# Design review: a nanobody against a Hoeflea DUF2442 protein

The target is a DUF2442 domain-containing protein from Hoeflea. Its site spans helices, strands and loops, and mixes hydrophobic side chains with several acidic ones.

Target sequence: MTDSFPLVDVISARPREGQVLSLTFSTGEIGEISLAKMIETGGPMVEPLRDPAVFAQVFVELGAPAWPHGFDLDAIALYIDMRDRGLLRKPAA

Starting nanobody (VHH, 115 residues): QVQLVESGGALVQPGGSLRLSCAASGFISRYGLLRWYRQAPGKEREWVAGMIVISGSTSYEDSVKGRFTISRDDARNTVYLQMNSLKPEDTAVYYCNVRTSRDYWGQGTQVTVSS

The predicted pose of the binder on its target:
């Protein structure tokens, strides 16, 4: 085993009010995560996300949430953070 | 959007220590994955160590566990690889990698372990 991080992708990323993403992972797990703290701590790449219209343009590229201006997030990092914080659930079949 | 520059590679004797640095320019998301890879002549690039930025969780390839330590300096936007008890088999070009939706790679730094 050459990499002990879980192999996960984001399947869908949907914007919600208050700088929240609703995420579905390749594991079948779903959850919501606030990006408000990340956006608050700033920098040029996250500043456009303060505009709700820009935030809403999120899409999935290469298994990860991304925005048209070039900002993106890592699926494995999101998954592990959400799992460790108890933000993931498996939906009813 | 992220540029990476590795440094610190050198010629060292077996049993020696070396600290590699990977300076990042541009924004590294708190939801990013930081990695070190290496490539010896004639071999495929192989994963060495990784760190998840937000939690600080680390993982290592079996042959380097207990000898190598990945770390990060948030203030300097820099990733480190501390390499102890170096062996000739550790000779390689070492690459820093940051993964988000895309992979960003540095140009590498040469580590040579030889008496």
């Amino acid at each position: 085993m050459t990499d002990s991080f879980p192999l996960v992708d984001v399947i869908s990323a949907r914007p919600r009010e208050g700088q929240v993403l609703s995420l579905t992972f390749s594991t079948g797990e779903i959850g919501e995560i606030s990006l408000a703290k990340m956006i608050e701590t700033g920098g040029p790449m996250v500043e456009p996300l303060r505009d709700p219209a820009v935030f809403a343009q999120v899409f999935v590229e290469l298994g990860a949430p991304a925005w048209p201006h070039g900002f993106d997030l890592d699926a494995i990092a999101l998954y592990i953070d959400m799992r460790d914080r108890g933000l993931l659930r498996k939906p009813a079949a | 959007q992220v540029q990476l520059v590795e440094s610190g590679g050198a010629l060292v004797q077996p049993g020696g220590s070396l600290r590699l640095s990977c300076a990042a320019s541009g924004f590294i998301s708190r939801y990013g994955l930081l990695r070190w890879y290496r490539q010896a002549p004639g071999k495929e690039r192989e994963w060495v160590a990784g760190m998840i930025v937000i939690s600080g969780s680390t993982s290592y390839e079996d042959s380097v566990k207990g000898r190598f330590t990945i770390s990060r300096d948030d203030a300097r936007n820099t990733v480190y690889l501390q390499m102890n008890s170096l062996k000739p088999e550790d000779t390689a070009v070492y690459y820093c990698n940051v993964r988000t939706s895309r992979d960003y790679w540095g140009q590498g730094t040469q580590v040579t372990v030889s008496s």

Numbering runs sequentially along each chain, without an antibody scheme. Every structure here, and every gain, loss or tie, is computed rather than measured.

At the start, the binder's CDR1 lies against target residues including M38, M45, F71 and L73. CDR2 meets the target's F5 and the helix bearing A77, I80 and D81, while CDR3 faces the target's E61, D72 and D74. Each design is made from, and compared with, the best so far, called the parent.

## I54L

Binder I54, in CDR2, rests against target D81. The I54L change seems to hurt predicted binding. The complex has no reliable placement, so its new contacts are unknown. Leucine keeps the size and hydrophobicity of isoleucine, which suggests that branching matters here. The starting design remains the parent.

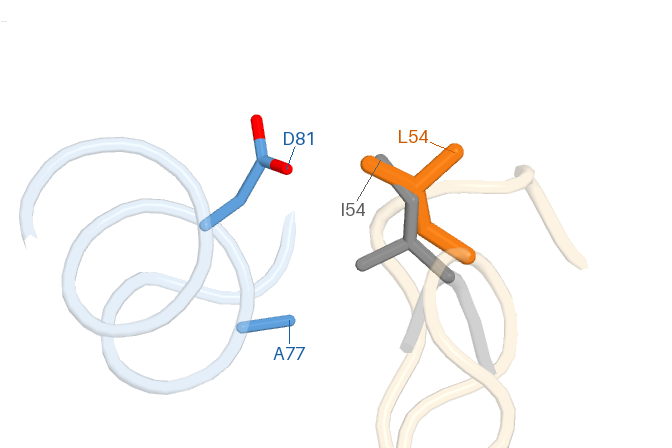
I54L beside target A77 and D81, with the old side chain gray, the new one orange and target residues blue. Each close-up shows one of several predicted models, with close polar atoms joined by dashes; some don't hold up in repeat predictions, and the text doesn't count them.

## L33Y+G50F

Binder L33, in CDR1, sits against target F5 and I76, while G50, in CDR2, only grazes F5. When L33Y+G50F is tried, modelled binding drops. No dependable bound structure emerges. Two added aromatic rings may crowd the space around target F5, though this design cannot separate their effects. Neither is kept.

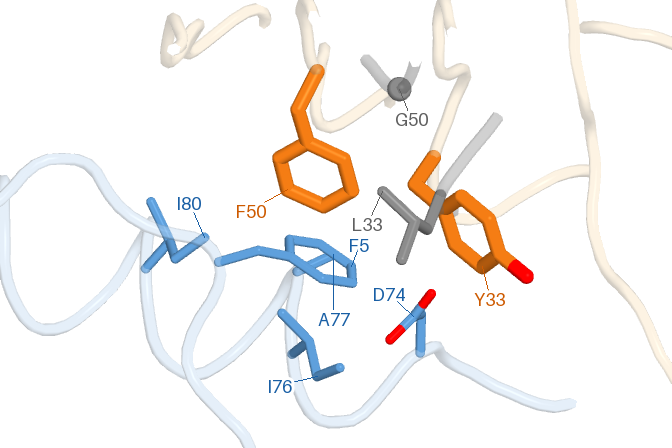
L33Y+G50F with target F5, D74, I76, A77 and I80.

## Y31V

Binder Y31, in CDR1, nestles among target I33, L73, A77, L78 and D81. It hydrogen-bonds to D81, and its backbone pairs with that of target D74. With Y31V, predicted binding comes out weaker than for the parent. The binder's position becomes uncertain. Valine is probably too short to fill this space, and it has no hydroxyl to offer. Tyrosine stays.

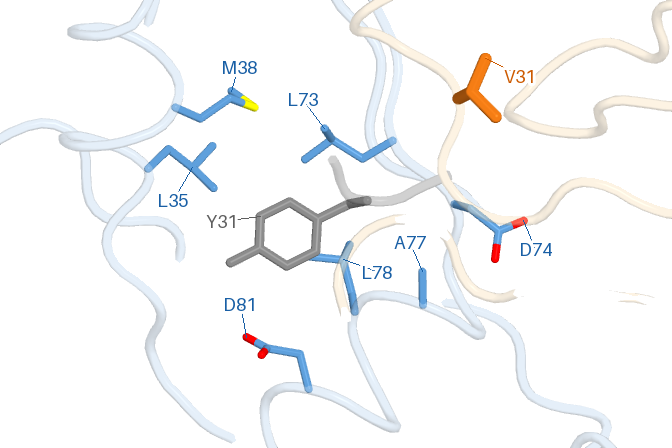
Y31V laid onto the parent's pose, among target L35, M38, L73, D74, A77, L78 and D81.

## T100G

Binder T100, in CDR3, hydrogen-bonds to target D72. Should the binder carry T100G, its affinity is expected to rise. G100 only brushes target A64, D72, L73 and D74, but the neighboring binder S101 gains contact with target E61. Glycine's small size and backbone freedom may let the loop settle better, outweighing the lost hydrogen bond. T100G is carried forward.

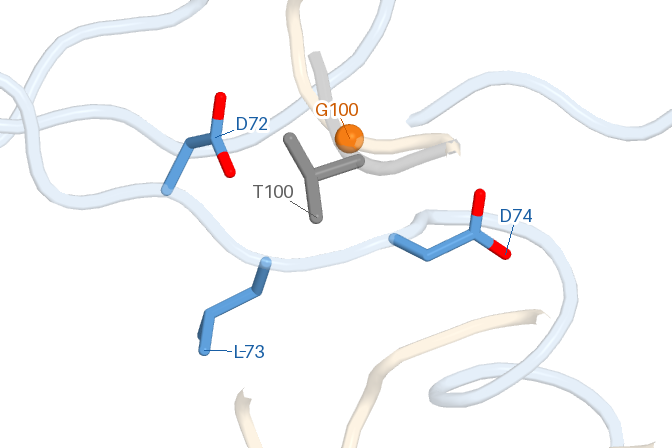
T100G next to target D72, L73 and D74.

## G50F

Binder G50 makes only glancing contact with target F5. On its own, G50F greatly weakens predicted affinity. The complex cannot be placed with confidence. Both designs containing this mutation lose ground, so the gap beside target F5 probably cannot take a ring. Light contact need not mean spare room. The parent is unchanged.

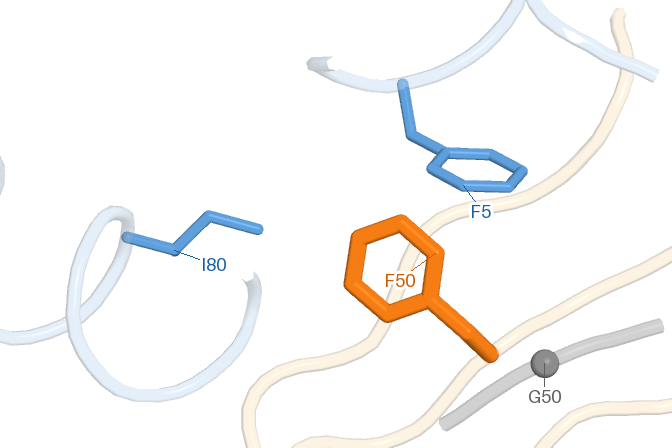
G50F with target F5 and I80.

## S29V+S101Y

Binder S29, in CDR1, touches target F71. Binder S101, in CDR3, lies against target E61 and D72 and hydrogen-bonds to D72 through both backbone and side chain. For S29V+S101Y, computed binding goes down sharply. There is no trustworthy pose to inspect. Tyrosine may be unable to reproduce serine's short-range hydrogen bonding, but the valine could also contribute. Both are dropped.

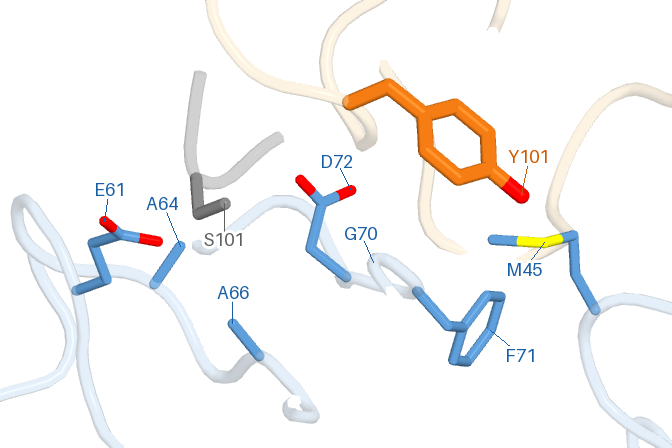
S101Y laid onto the parent's pose, with target M45, E61, A64, A66, G70, F71 and D72.

## I54P+R99K

Binder I54 leans on target D81. Binder R99, in CDR3, forms a salt bridge with target D74 in the starting design, but only skims D74 and I76 in this parent. The I54P+R99K change seems to hurt, as modelled.

P54 still meets D81 and K99 forms a salt bridge with D74, yet binder S29 and S101 lose their packing against target F71 and E61, respectively. A small shift across the interface may cost more than the bridge returns. Neither mutation can be singled out, and neither is kept.

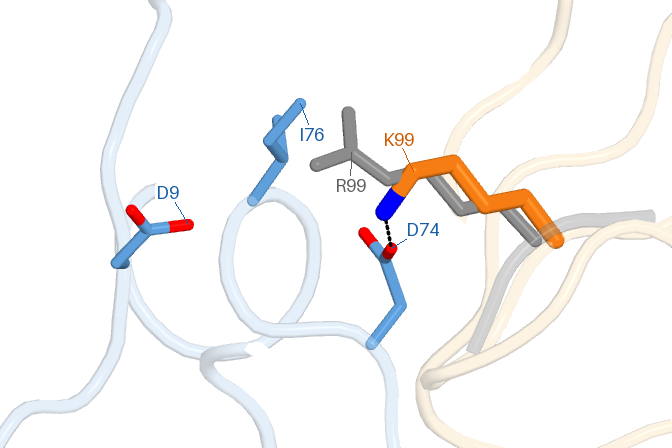
R99K with target D9, D74 and I76.

## L34F

Binder L34, in CDR1, has no lasting contact with the target. Trying L34F lowers predicted binding. F34 makes no stable contact either, so the contacts do not explain the result. The larger ring might disturb the nanobody's own packing beneath CDR1. Leucine is retained.

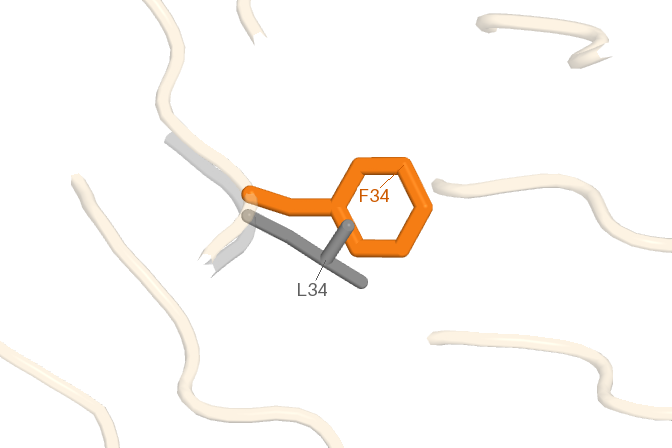
L34F, with no target residue near enough to draw.

## R99Q

Binder R99 lightly touches target D74 and I76. With R99Q, modelled binding comes out weaker than for the parent. Q99 still grazes D74, and binder Y31 gains contact with target M38. Removing a positive charge beside an acidic surface is a plausible cost, even without a steady salt bridge. Arginine stays.

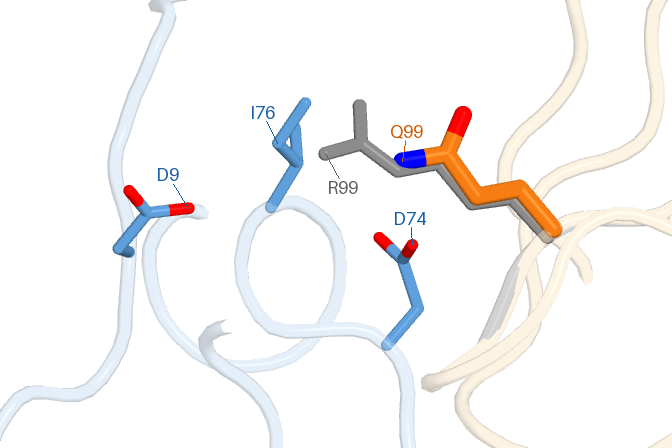
R99Q with target D9, D74 and I76.

## L34M+G100Q

Binder L34 makes no steady contact with the target, while G100 skims target A64, D72, L73 and D74. Should the binder carry L34M+G100Q, its affinity is predicted to fall steeply. The bound arrangement is unresolved. Since glycine also outperforms threonine, position 100 may need minimal bulk or a flexible backbone, although L34M could share the blame. The parent stands.

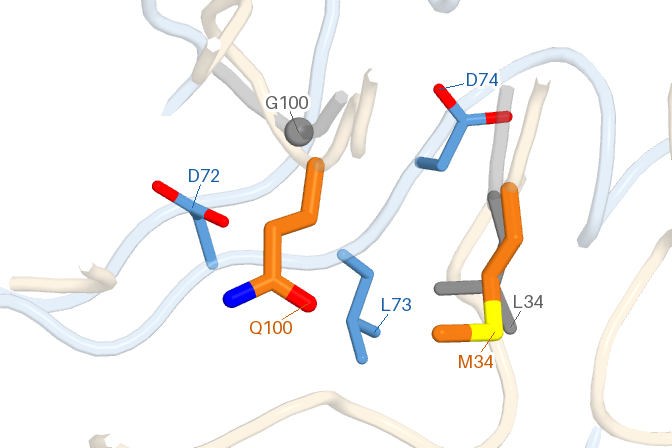
L34M+G100Q with target D72, L73 and D74.

## R99K+S101R

Binder R99 brushes target D74 and I76, and S101 contacts target E61 while hydrogen-bonding to D72. Together, R99K+S101R leave predicted affinity about as it is.

K99 rests on target D74 and forms a salt bridge with it. R101 reaches target E61, L62, A66 and D72, forms salt bridges with both acids and keeps the backbone hydrogen bond to D72. Binder Y31 gains target M38, binder R102 gains target L62, and binder S59 moves its hydrogen bond from target S4 to the D3 backbone. However, binder R30 leaves target M38, and binder R35 loses a salt bridge with target D3.

These losses, along with the cost of stripping water from charged groups, may cancel the gains. The pair is not carried forward.

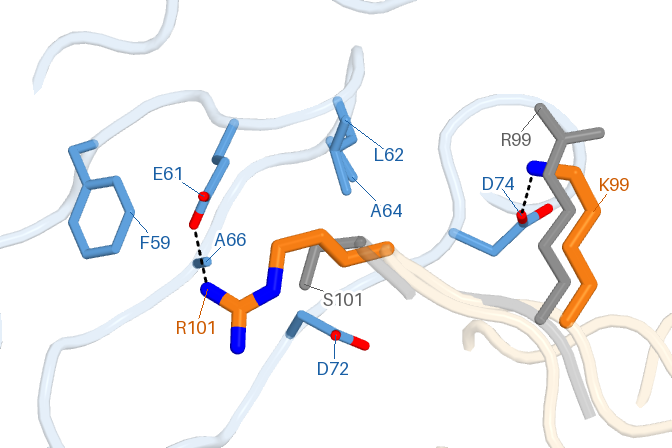
R99K+S101R with target F59, E61, L62, A64, A66, D72 and D74.

## F27Y

Binder F27, in CDR1, sits on a hydrophobic patch formed by target M45, V46 and F71. For F27Y, predicted binding goes down. Y27 touches the same residues, while binder I54 loses contact with target D81. The added hydroxyl is probably poorly accommodated in these nonpolar surroundings. Phenylalanine is kept.

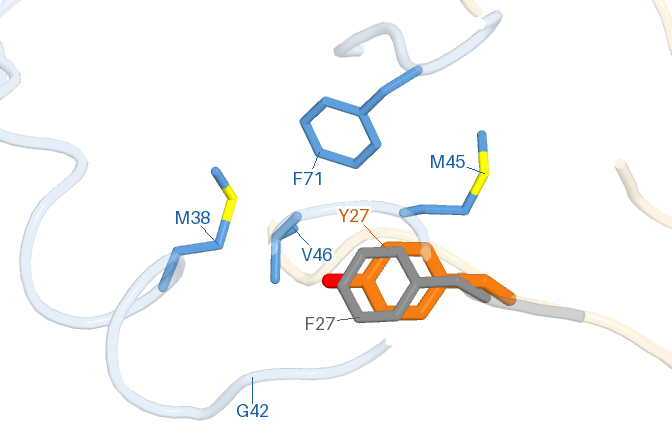
F27Y with target M38, G42, M45, V46 and F71.

## S101D

Binder S101 lies against target E61 and D72, hydrogen-bonded to the latter. The S101D change seems to hurt badly in the prediction. No reliable pose results. Aspartate would put a negative charge between acidic residues and remove a hydroxyl donor, making repulsion a likely cause. Arginine's tolerance here, alongside R99K, fits that reading. Serine remains.

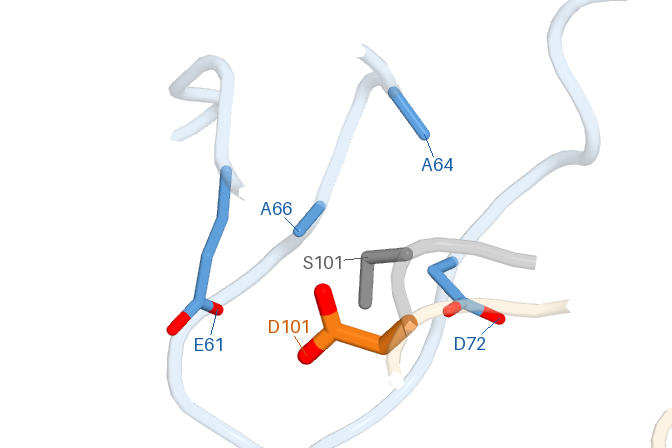
S101D with target E61, A64, A66 and D72.

## G32S+I52L

Binder G32, in CDR1, grazes target D74 and A77. Binder I52, in CDR2, presses against target F5, A77 and I80. When G32S+I52L is tried, modelled binding rises.

Both new residues keep the same partners. Elsewhere, binder Y31 adds contact with target M38, and binder S101 gains a hydrogen bond to target E61. A subtle improvement in fit is plausible, but it cannot be assigned to either mutation alone. Both join T100G in the new parent.

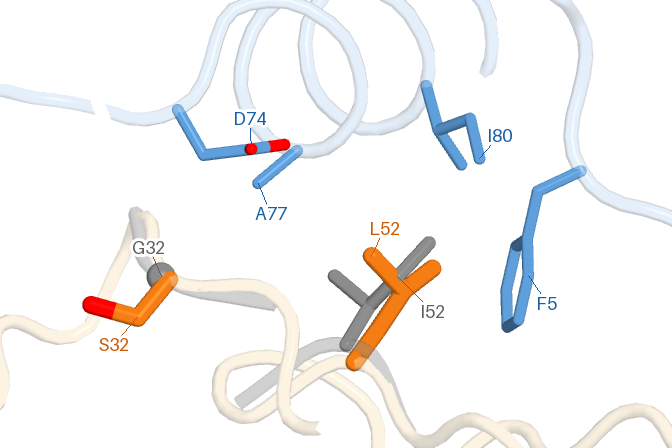
G32S+I52L with target F5, D74, A77 and I80.

## L33H

Binder L33 makes hydrophobic contact with target F5 and I76. With L33H, predicted binding comes out far weaker than for the parent. The binder has no convincing placement. A rigid, polar ring probably suits this spot less well than leucine, which also fits the loss with L33Y+G50F. The mutation is discarded.

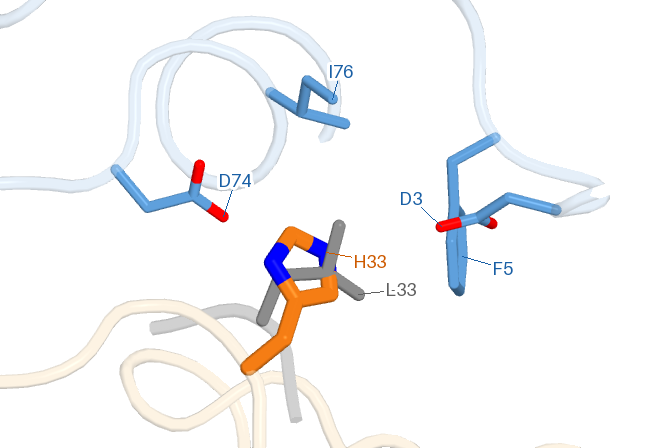
L33H with target D3, F5, D74 and I76.

## S59G

In this parent, binder S59, in CDR2, hydrogen-bonds to the backbone of target D3 and rests on F5. Should the binder carry S59G, its affinity is expected to rise substantially.

G59 only skims target S4 and F5. Binder R35 gains a salt bridge with target D74, while binder S101 loses its hydrogen bond to target E61. Removing the side chain may let the binder reseat against the target's N-terminal segment and favor the new bridge. S59G is kept.

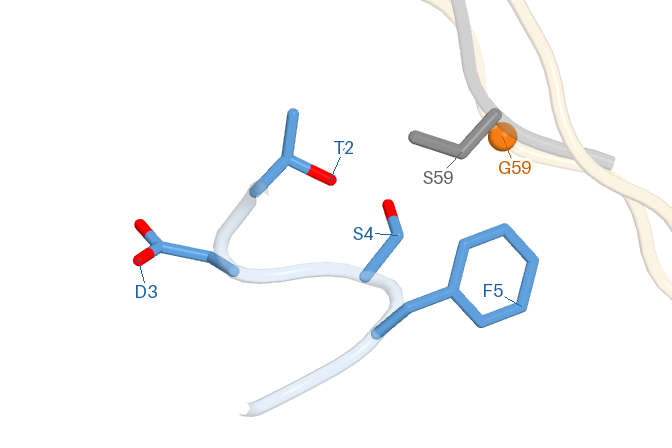
S59G with target T2, D3, S4 and F5.

## G32S+I52L+S59G+T100G

The best design overall carries G32S+I52L+S59G+T100G. Its predicted binding is far better than that of the starting design, and its interface is modelled with confidence.

Final sequence: QVQLVESGGALVQPGGSLRLSCAASGFISRYSLLRWYRQAPGKEREWVAGMLVISGSTGYEDSVKGRFTISRDDARNTVYLQMNSLKPEDTAVYYCNVRGSRDYWGQGTQVTVSS

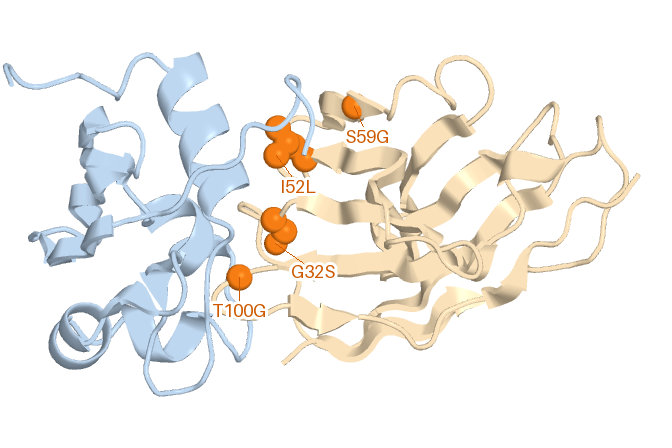
The whole final complex, with the target pale blue, the binder pale orange and the side chains changed by G32S+I52L+S59G+T100G as orange spheres.

## What this target wants from a binder

The predictions favor a hydrophobic interface built largely on CDR1. Binder Y31 supplies a large aromatic side chain against target I33, L35, M38, L73, L78 and D81, plus a backbone hydrogen bond to D74. Binder F27 offers a nonpolar ring to target M45, V46 and F71, with binder S29 and R30 touching target F71 and M38 nearby. Binder L33, L52 and framework W47 gather around target F5, and the leucines also cover target I76, A77 and I80.

Toward the acidic surface, the predictions favor hydrogen-bond donors and positive charge: binder S101 at target D72, binder R35 at target D74, and a retained R99. Extra salt bridges do not guarantee a gain. Glycine is favored over the alternatives tried at binder positions 50, 59 and 100, even where it sacrifices a hydrogen bond. S32 and L52 are supported only as a pair.

On the binder, the predictions argue most strongly against an acid at 101, histidine at 33 and a bulky ring at 50. They also disfavor shrinking Y31 to valine, adding a hydroxyl to F27, enlarging L34 to phenylalanine and swapping I54 for leucine.